# Designing a minibinder against a bacterial Pleckstrin homology domain

The target was a bacterial Pleckstrin homology domain-containing protein from Actinomycetota.

Target sequence: MAQVRRVGQDLEVRLTVGEKIAALRGDLRVPLSAVTAVDVVTEPLAAVTGARAPGLGLPGRAKIGTWRQRGRRTFAVARAHVPAVRIALSGQRDDVLIVSLPDAEAVAASLRAPAQG

Starting binder: MSYYEWFIEAARLIFEEFPSEKERKEAYKVVKAIALNNGYSEEEIDEYWERAVKEVKEEKENQ

Computed backbone of the complex, before any changes:
Amino acid sequence: MAQVRRVGQDLEVRLTVGEKIAALRGDLRVPLSAVTAVDVVTEPLAAVTGARAPGLGLPGRAKIGTWRQRGRRTFAVARAHVPAVRIALSGQRDDVLIVSLPDAEAVAASLRAPAQG
Amino acid sequence: MSYYEWFIEAARLIFEEFPSEKERKEAYKVVKAIALNNGYSEEEIDEYWERAVKEVKEEKENQ
């Protein structure tokens, strides 16, 4: 599964080999200062809205890749029945990240907190 | 994106993200699995992949 963590002053999203190929993207790294909101979505497939960028479909119940709605770009690694962290961004390639994680609540809490000691 | 364009973009990603041939072979297995799931025959996949890899290598040679 994908991983989301703080790395220095950045937010890092590490993708598996399969996720990189499905999304046609490498790992993501954005400034933490670009993060404007963080929450957890329990229905991550429903949270990914808009039109998917053209590409090949994946086996199983997942939305992986880029979705667009009225110019708003959502990068998703969303899997059925796996809660996701939803991250709003300012001034970045993607406006929203939605990433299913086994520990989504803990990761979201970490991203909301001030700099950890 | 047309289906051949997908193979081109996948090849670019693989050469950018996976520096060793061992890693690239493993990544190609994923490419093939995805294409099979979308109804491409193994013969189509091999042909399109070989073309895509050739184009990506030529791009890098001209940089």
């Amino acid at each position: 599964m994908a991983q989301v963590r703080r790395v220095g002053q950045d937010l890092e999203v590490r993708l598996t080999v399969g996720e990189k190929i499905a999304a046609l993207r490498g790992d993501l790294r954005v400034p933490l200062s670009a993060v404007t909101a963080v929450d957890v979505v329990t229905e991550p497939l429903a949270a990914v809205t808009g039109a998917r960028a053209p590409g090949l479909g994946l086996p199983g119940r997942a939305k992986i890749g880029t979705w667009r709605q009225r110019g708003r770009r959502t990068f998703a690694v969303a899997r059925a029945h796996v809660p996701a962290v939803r991250i709003a961004l300012s001034g970045q390639r993607d406006d929203v990240l939605i990433v299913s994680l086994p520990d989504a609540e803990a990761v979201a809490a970490s991203l909301r907190a001030p700099a950890q000691g | 994106m047309s289906y051949y364009e997908w193979f081109i973009e996948a090849a670019r990603l693989i050469f950018e993200e996976f520096p060793s041939e061992k890693e690239r072979k493993e990544a190609y297995k994923v490419v093939k699995a995805i294409a099979l799931n979308n109804g491409y025959s193994e013969e189509e996949i091999d042909e399109y992949w070989e073309r895509a890899v050739k184009e990506v290598k030529e791009e890098k040679e001209n940089q």

All structures and binding changes here came from computational prediction, and none was measured.

## The second helix and nearby positions

Candidate 1 combined A27V and I34F, and was expected to bind far more weakly than the starting design, the initial reference. On the binder's second helix, Ala27 had grazed target Val17 and Ile21, while Ile34 lay against target Leu56 and Leu58. Both side chains grew, and no reliable complex emerged to show whether either caused crowding.

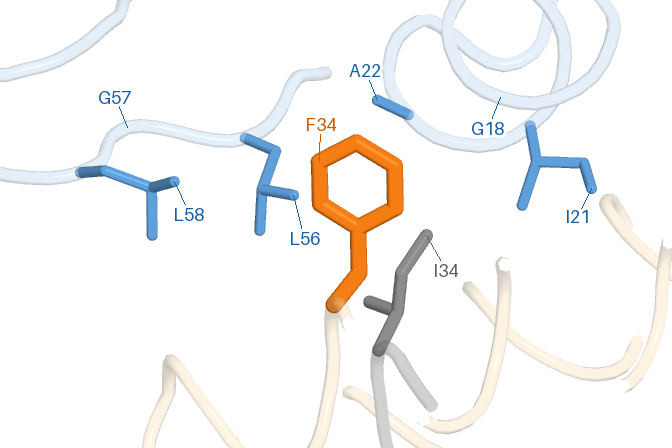
I34F near target Ile21, Ala22, Leu56 and Leu58, with the old side chain gray, the new one orange and target residues blue. In every panel, a dashed line is a polar contact in that particular model; the discussion ignores those that don't recur across predictions.

The predicted affinity of candidate 2, with F18L and V31S, came out far behind the reference. Binder Phe18, in a loop, had rested on target Val17, and binder Val31 on target Ile21. Losing a ring and putting a hydroxyl beside a hydrophobic residue might each have hurt, but the model could not place the variant with confidence.

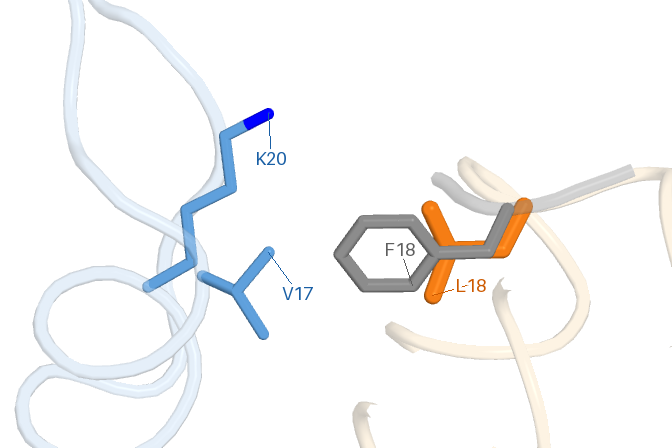
F18L near target Val17 and Lys20, laid onto the earlier design's pose.

For candidate 3, M1Y with A27M, affinity was estimated to be much lower than the reference's. The binder's Met1 had no consistent partner, and its Ala27 sat at the edge of target Val17 and Ile21. Methionine may have been too long for that space, though the binding mode was unresolved.

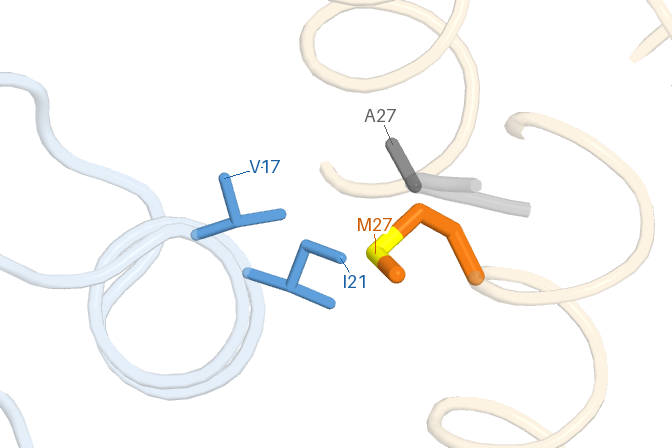
A27M beside target Val17 and Ile21.

There was reason to expect much weaker binding from candidate 4, carrying M1V, A10K and N38F. Binder Ala10 had only brushed target Leu24, whereas Asn38 lay against target Leu56 and Gly57 and hydrogen-bonded to the Gly57 backbone. A phenylalanine side chain cannot make that bond, although without a dependable pose no single mutation could be blamed.

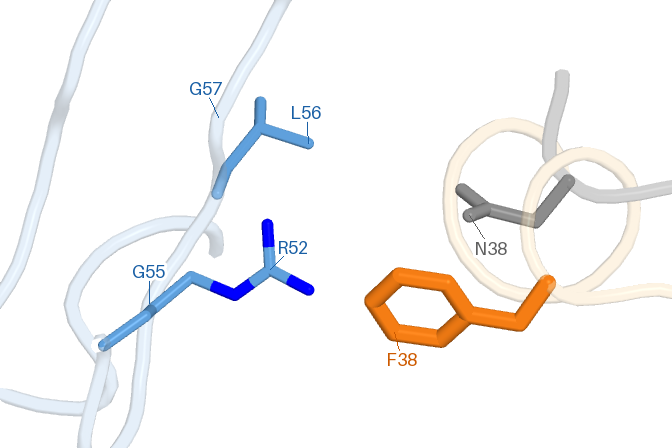
N38F near target Arg52, Gly55, Leu56 and Gly57.

Candidate 5 paired N38Y with Y40F and came out well behind in predicted affinity. The binder again lost the Asn38 amide, while Tyr40, a loop residue touching target Leu56, lost its hydroxyl. The complex was uncertain, but a bulky ring at 38 plausibly suited the target's backbone poorly.

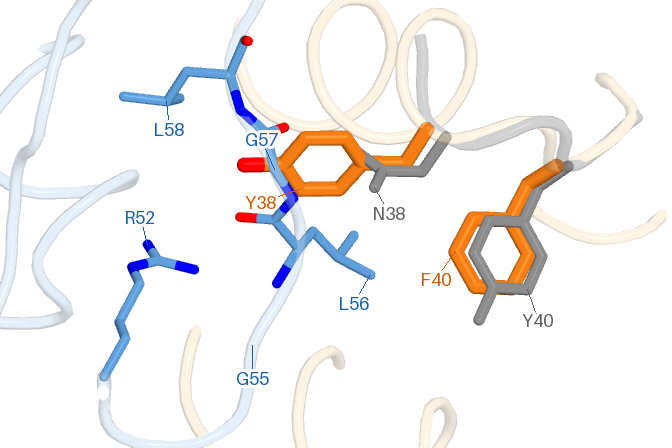
N38Y and Y40F near target residues Gly55 to Leu58, laid onto the earlier design's pose.

With F18L and N37D, candidate 6 had an estimated affinity below the reference's. The binder's ring against target Val17 was removed again, and Asn37, which had leaned on target Pro59, became charged. Proline offers a carboxylate no compensating partner, a possible cost that the unsettled pose could not confirm.

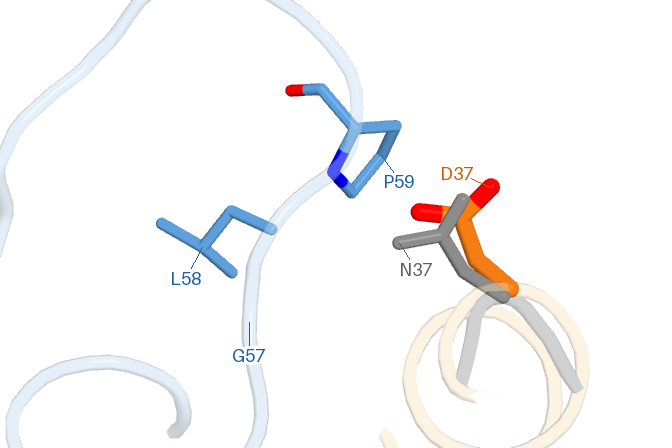
N37D near target Gly57, Leu58 and Pro59, laid onto the earlier design's pose.

A27Y, I34F and Y40I, in candidate 7, were expected to weaken binding greatly. Binder positions 34 and 40 had both touched target Leu56, and no convincing arrangement replaced those contacts. Every enlargement of binder Ala27 had now accompanied a large loss, suggesting limited room, though none was tested alone. The starting design remained the reference.

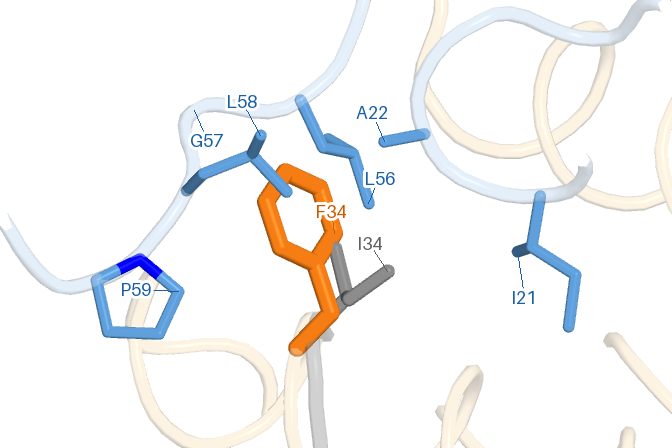
I34F near target Ile21, Ala22 and Leu56 to Pro59, laid onto the earlier design's pose.

## Where both helices meet the target

Candidate 8, E9R alone, came out ahead in predicted affinity and became the reference. On the binder's first helix, both glutamate and arginine lay against target Leu24, so the contacts did not explain the gain. Arginine's longer hydrocarbon stem, or reduced negative charge on an acidic binder, may have helped.

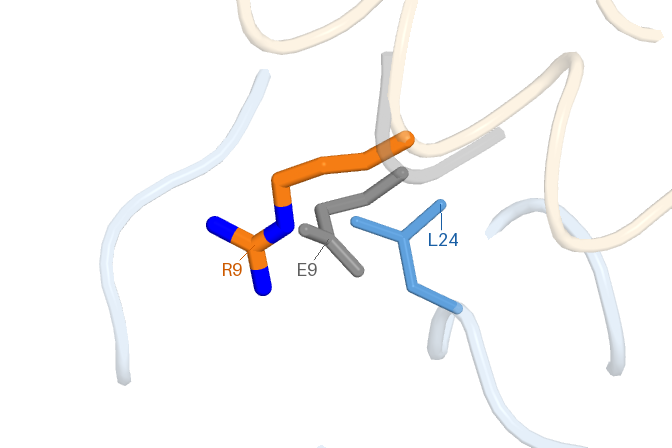
E9R beside target Leu24.

The affinity of candidate 9, with E17S and A35I, was estimated to be far below the reference's. Binder Glu17 had formed a salt bridge with target Lys20 and touched target Gly26, while binder Ala35 had barely reached target Leu56. Serine cannot preserve that charge pair, a plausible cause, although the isoleucine came with it and the pose was unreliable.

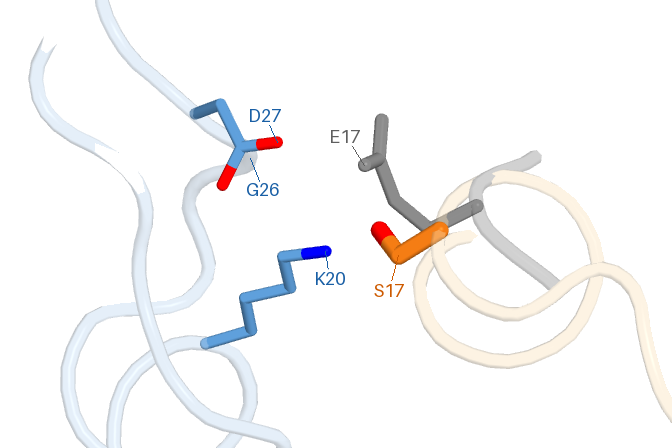
E17S near target Lys20, Gly26 and Asp27.

Candidate 10 brought together A10L, E17P, V30A and N37H, and much weaker binding was expected. Binder Val30 had covered target Gly18 and Ile21, and in this reference Asn37 hydrogen-bonded to the target's Gly57 backbone. Proline also removed the charge at 17 and could have disturbed the first helix. With no trustworthy complex, these effects were inseparable.

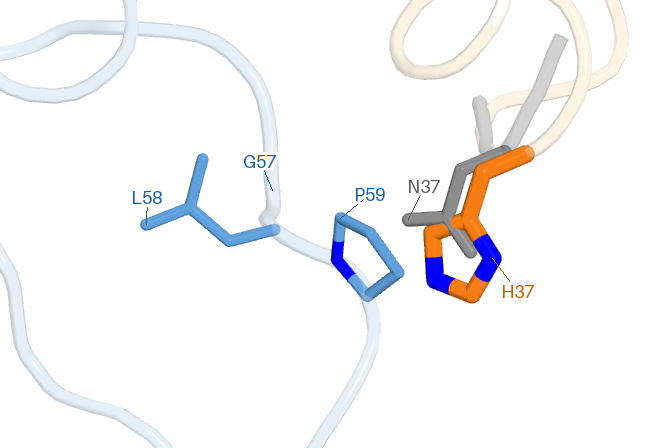
N37H near target Gly57, Leu58 and Pro59, laid onto the earlier design's pose.

Candidate 11, L13F with I34F, moved ahead in predicted affinity and became the reference. Binder Phe13 kept leucine's contacts with target Lys20, Ile21, Leu24 and Arg25 and added Gly26. Binder Ile34 had touched only target Leu56 in the preceding reference, but Phe34 spanned Ala22 and Leu56 through Pro59. The ring apparently bridged the target's helix and loop, though neither mutation was isolated. Its fit here suggested that the earlier losses with I34F owed more to the accompanying mutations.

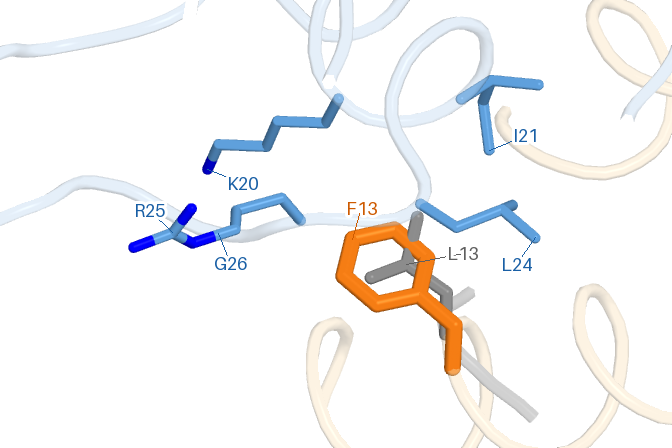
L13F among target Lys20, Ile21, Leu24, Arg25 and Gly26.

For candidate 12, I14A, V31A and F34V gave an estimated affinity far below the reference's. Binder Ile14 and Val31 had both touched target Ile21, and Phe34 had covered the neighbouring patch. Shrinking them together probably removed too much hydrophobic surface, and the model found no secure placement.

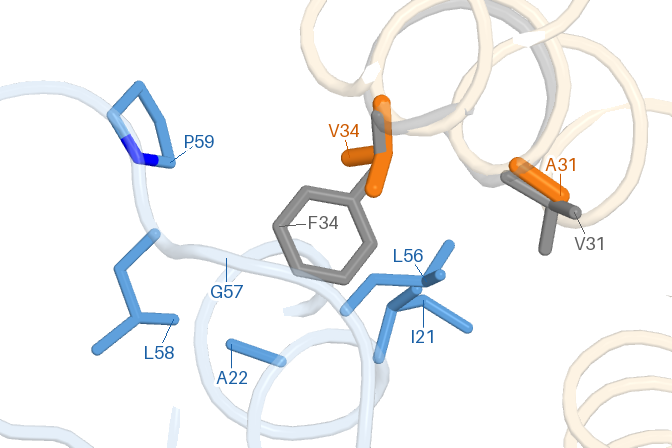
F34V and V31A near target Ile21, Ala22 and Leu56 to Pro59, laid onto the earlier design's pose.

There was reason to expect stronger binding from candidate 13, I14V with E50K, which became the reference. Binder Val14 only skimmed target Ile21, where isoleucine had made firm contact, and position 50, on the third helix, had no stable target partner before or after. The contacts left this gain unexplained.

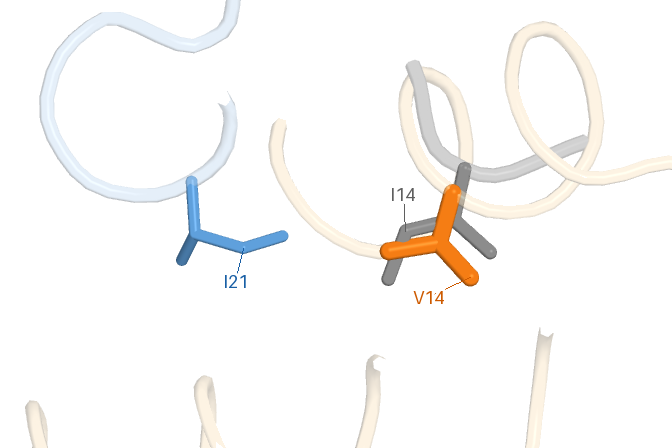
I14V beside target Ile21.

## Around target Lys20, Ile21 and Leu24

Candidate 14, F13V alone, fell behind the reference in predicted affinity. Binder Val13 still reached target Lys20 and Leu24 but lost Ile21, Arg25 and Gly26, while binder Glu17 came close to the like-charged target Asp27. Reduced coverage probably mattered in this setting.

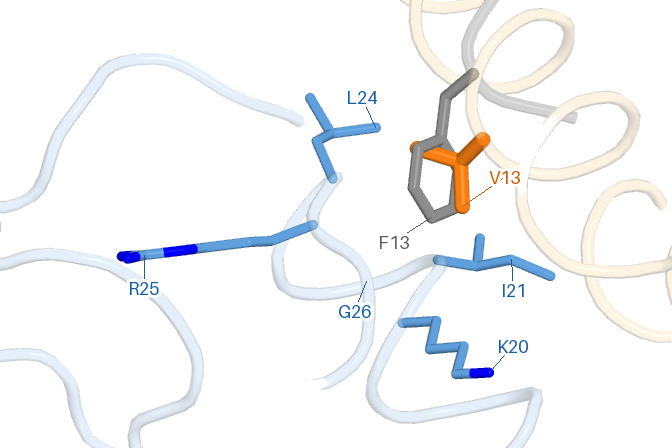
F13V near target Lys20, Ile21, Leu24, Arg25 and Gly26.

Candidate 15 combined F13V with E17A, and its affinity was estimated to be far lower than the reference's. Binder Val13 touched target Lys20, Leu24 and Arg25, and Ala17 still touched Lys20, but the salt bridge was gone. Since the loss exceeded that with F13V alone, the glutamate's charge appeared to matter beyond simple contact.

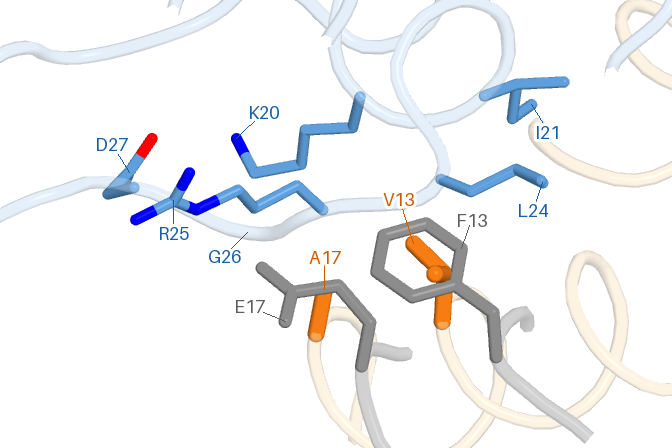
F13V and E17A near target Lys20, Leu24, Arg25 and Asp27.

F13V, F15Y and F18Y, in candidate 16, were expected to strengthen binding, and all were carried into the new reference. Binder Val13 again covered less than phenylalanine, and position 15 stayed off the interface. Binder Tyr18, however, kept the contact with target Val17 and added packing and a hydrogen bond to target Lys20, while binder Glu17 gained a hydrogen bond to the target's Asp27 backbone. The tyrosines together more than offset F13V, with Tyr18 the likelier contributor.

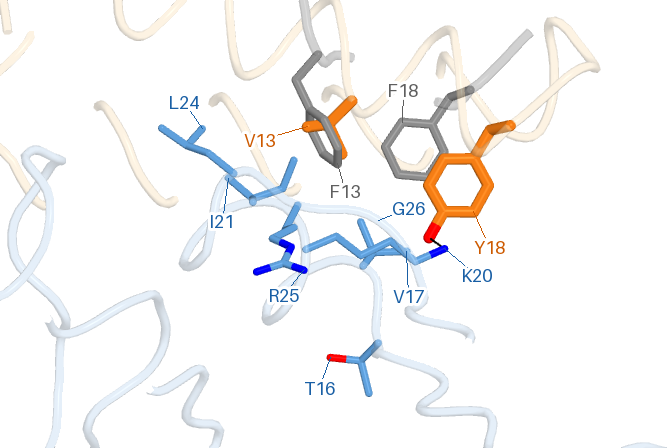
F13V and F18Y near target Val17, Lys20, Ile21, Leu24 and Arg25.

Candidate 17, W6M, came out behind in predicted affinity. On the binder's first helix, Trp6 had stretched from target Ile21 and Leu24 to Gly55 and Leu56, whereas Met6 touched only the loop, from Pro54 to Leu56. Binder Asn38 also lost its hydrogen bond to target Gly57. The broad, rigid indole seemed better suited to holding both surfaces at once.

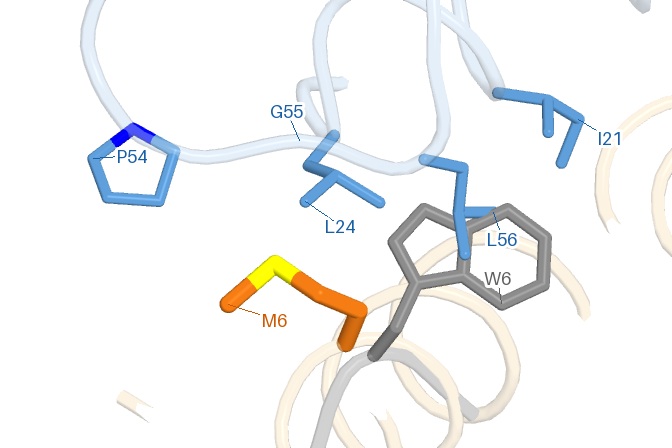
W6M near target Ile21, Leu24, Pro54, Gly55 and Leu56.

With Y3R, V31A, N37M and E55L, candidate 18 had a higher estimated affinity and became the reference. Binder Ala31 retained contact with target Ile21, and Met37 settled against target Pro59, which asparagine had only grazed in the preceding reference. Binder Asn38 regained packing against target Gly57, while positions 3 and 55 had no lasting target contacts. Methionine's nonpolar chain plausibly suited the proline ring, but the credit could not be divided.

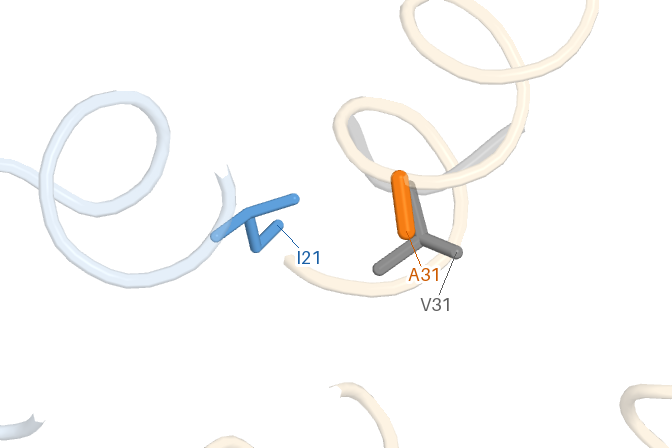
V31A beside target Ile21.

## The complex as a whole

Candidate 18 was the best design overall, with a confidently modelled interface and far stronger predicted binding than the start.

Final binder: MSRYEWFIRAARVVYEEYPSEKERKEAYKVAKAFALMNGYSEEEIDEYWKRAVKLVKEEKENQ

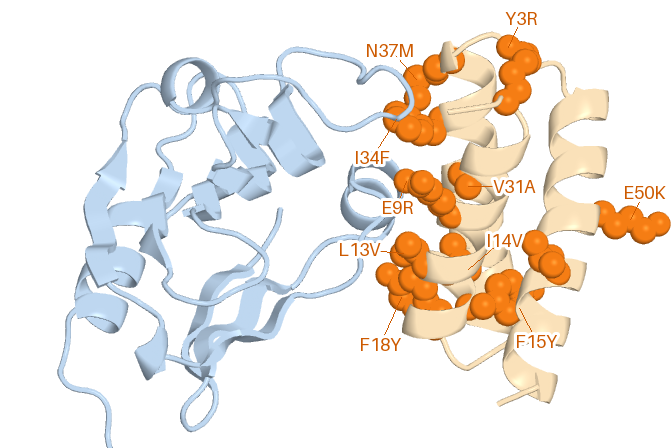
The final complex, with the target pale blue, the binder pale orange and side chains that differ from the start as orange spheres.

The predictions favored a binder that covered the target's hydrophobic patch from Ile21 and Leu24 across to Leu56 and Pro59. Large aromatic side chains, Trp6 and Phe34, spanned it, supported by the binder's Arg9, Val30, Ala31, Met37 and Tyr40. Phenylalanine beat valine at binder position 13 in isolation, although valine sufficed alongside Tyr15 and Tyr18.

At the edges, the predictions favored specific polar partners: binder Glu17 for a salt bridge with target Lys20, Tyr18 for a hydrogen bond to the same lysine, and Asn38 for the target's Gly57 backbone. They disfavored trading Trp6 for methionine or removing the charge at 17. On the weaker evidence of combined mutations, they also argued against enlarging Ala27, placing leucine at 18 or a ring at 38, and shrinking several hydrophobic contacts at once.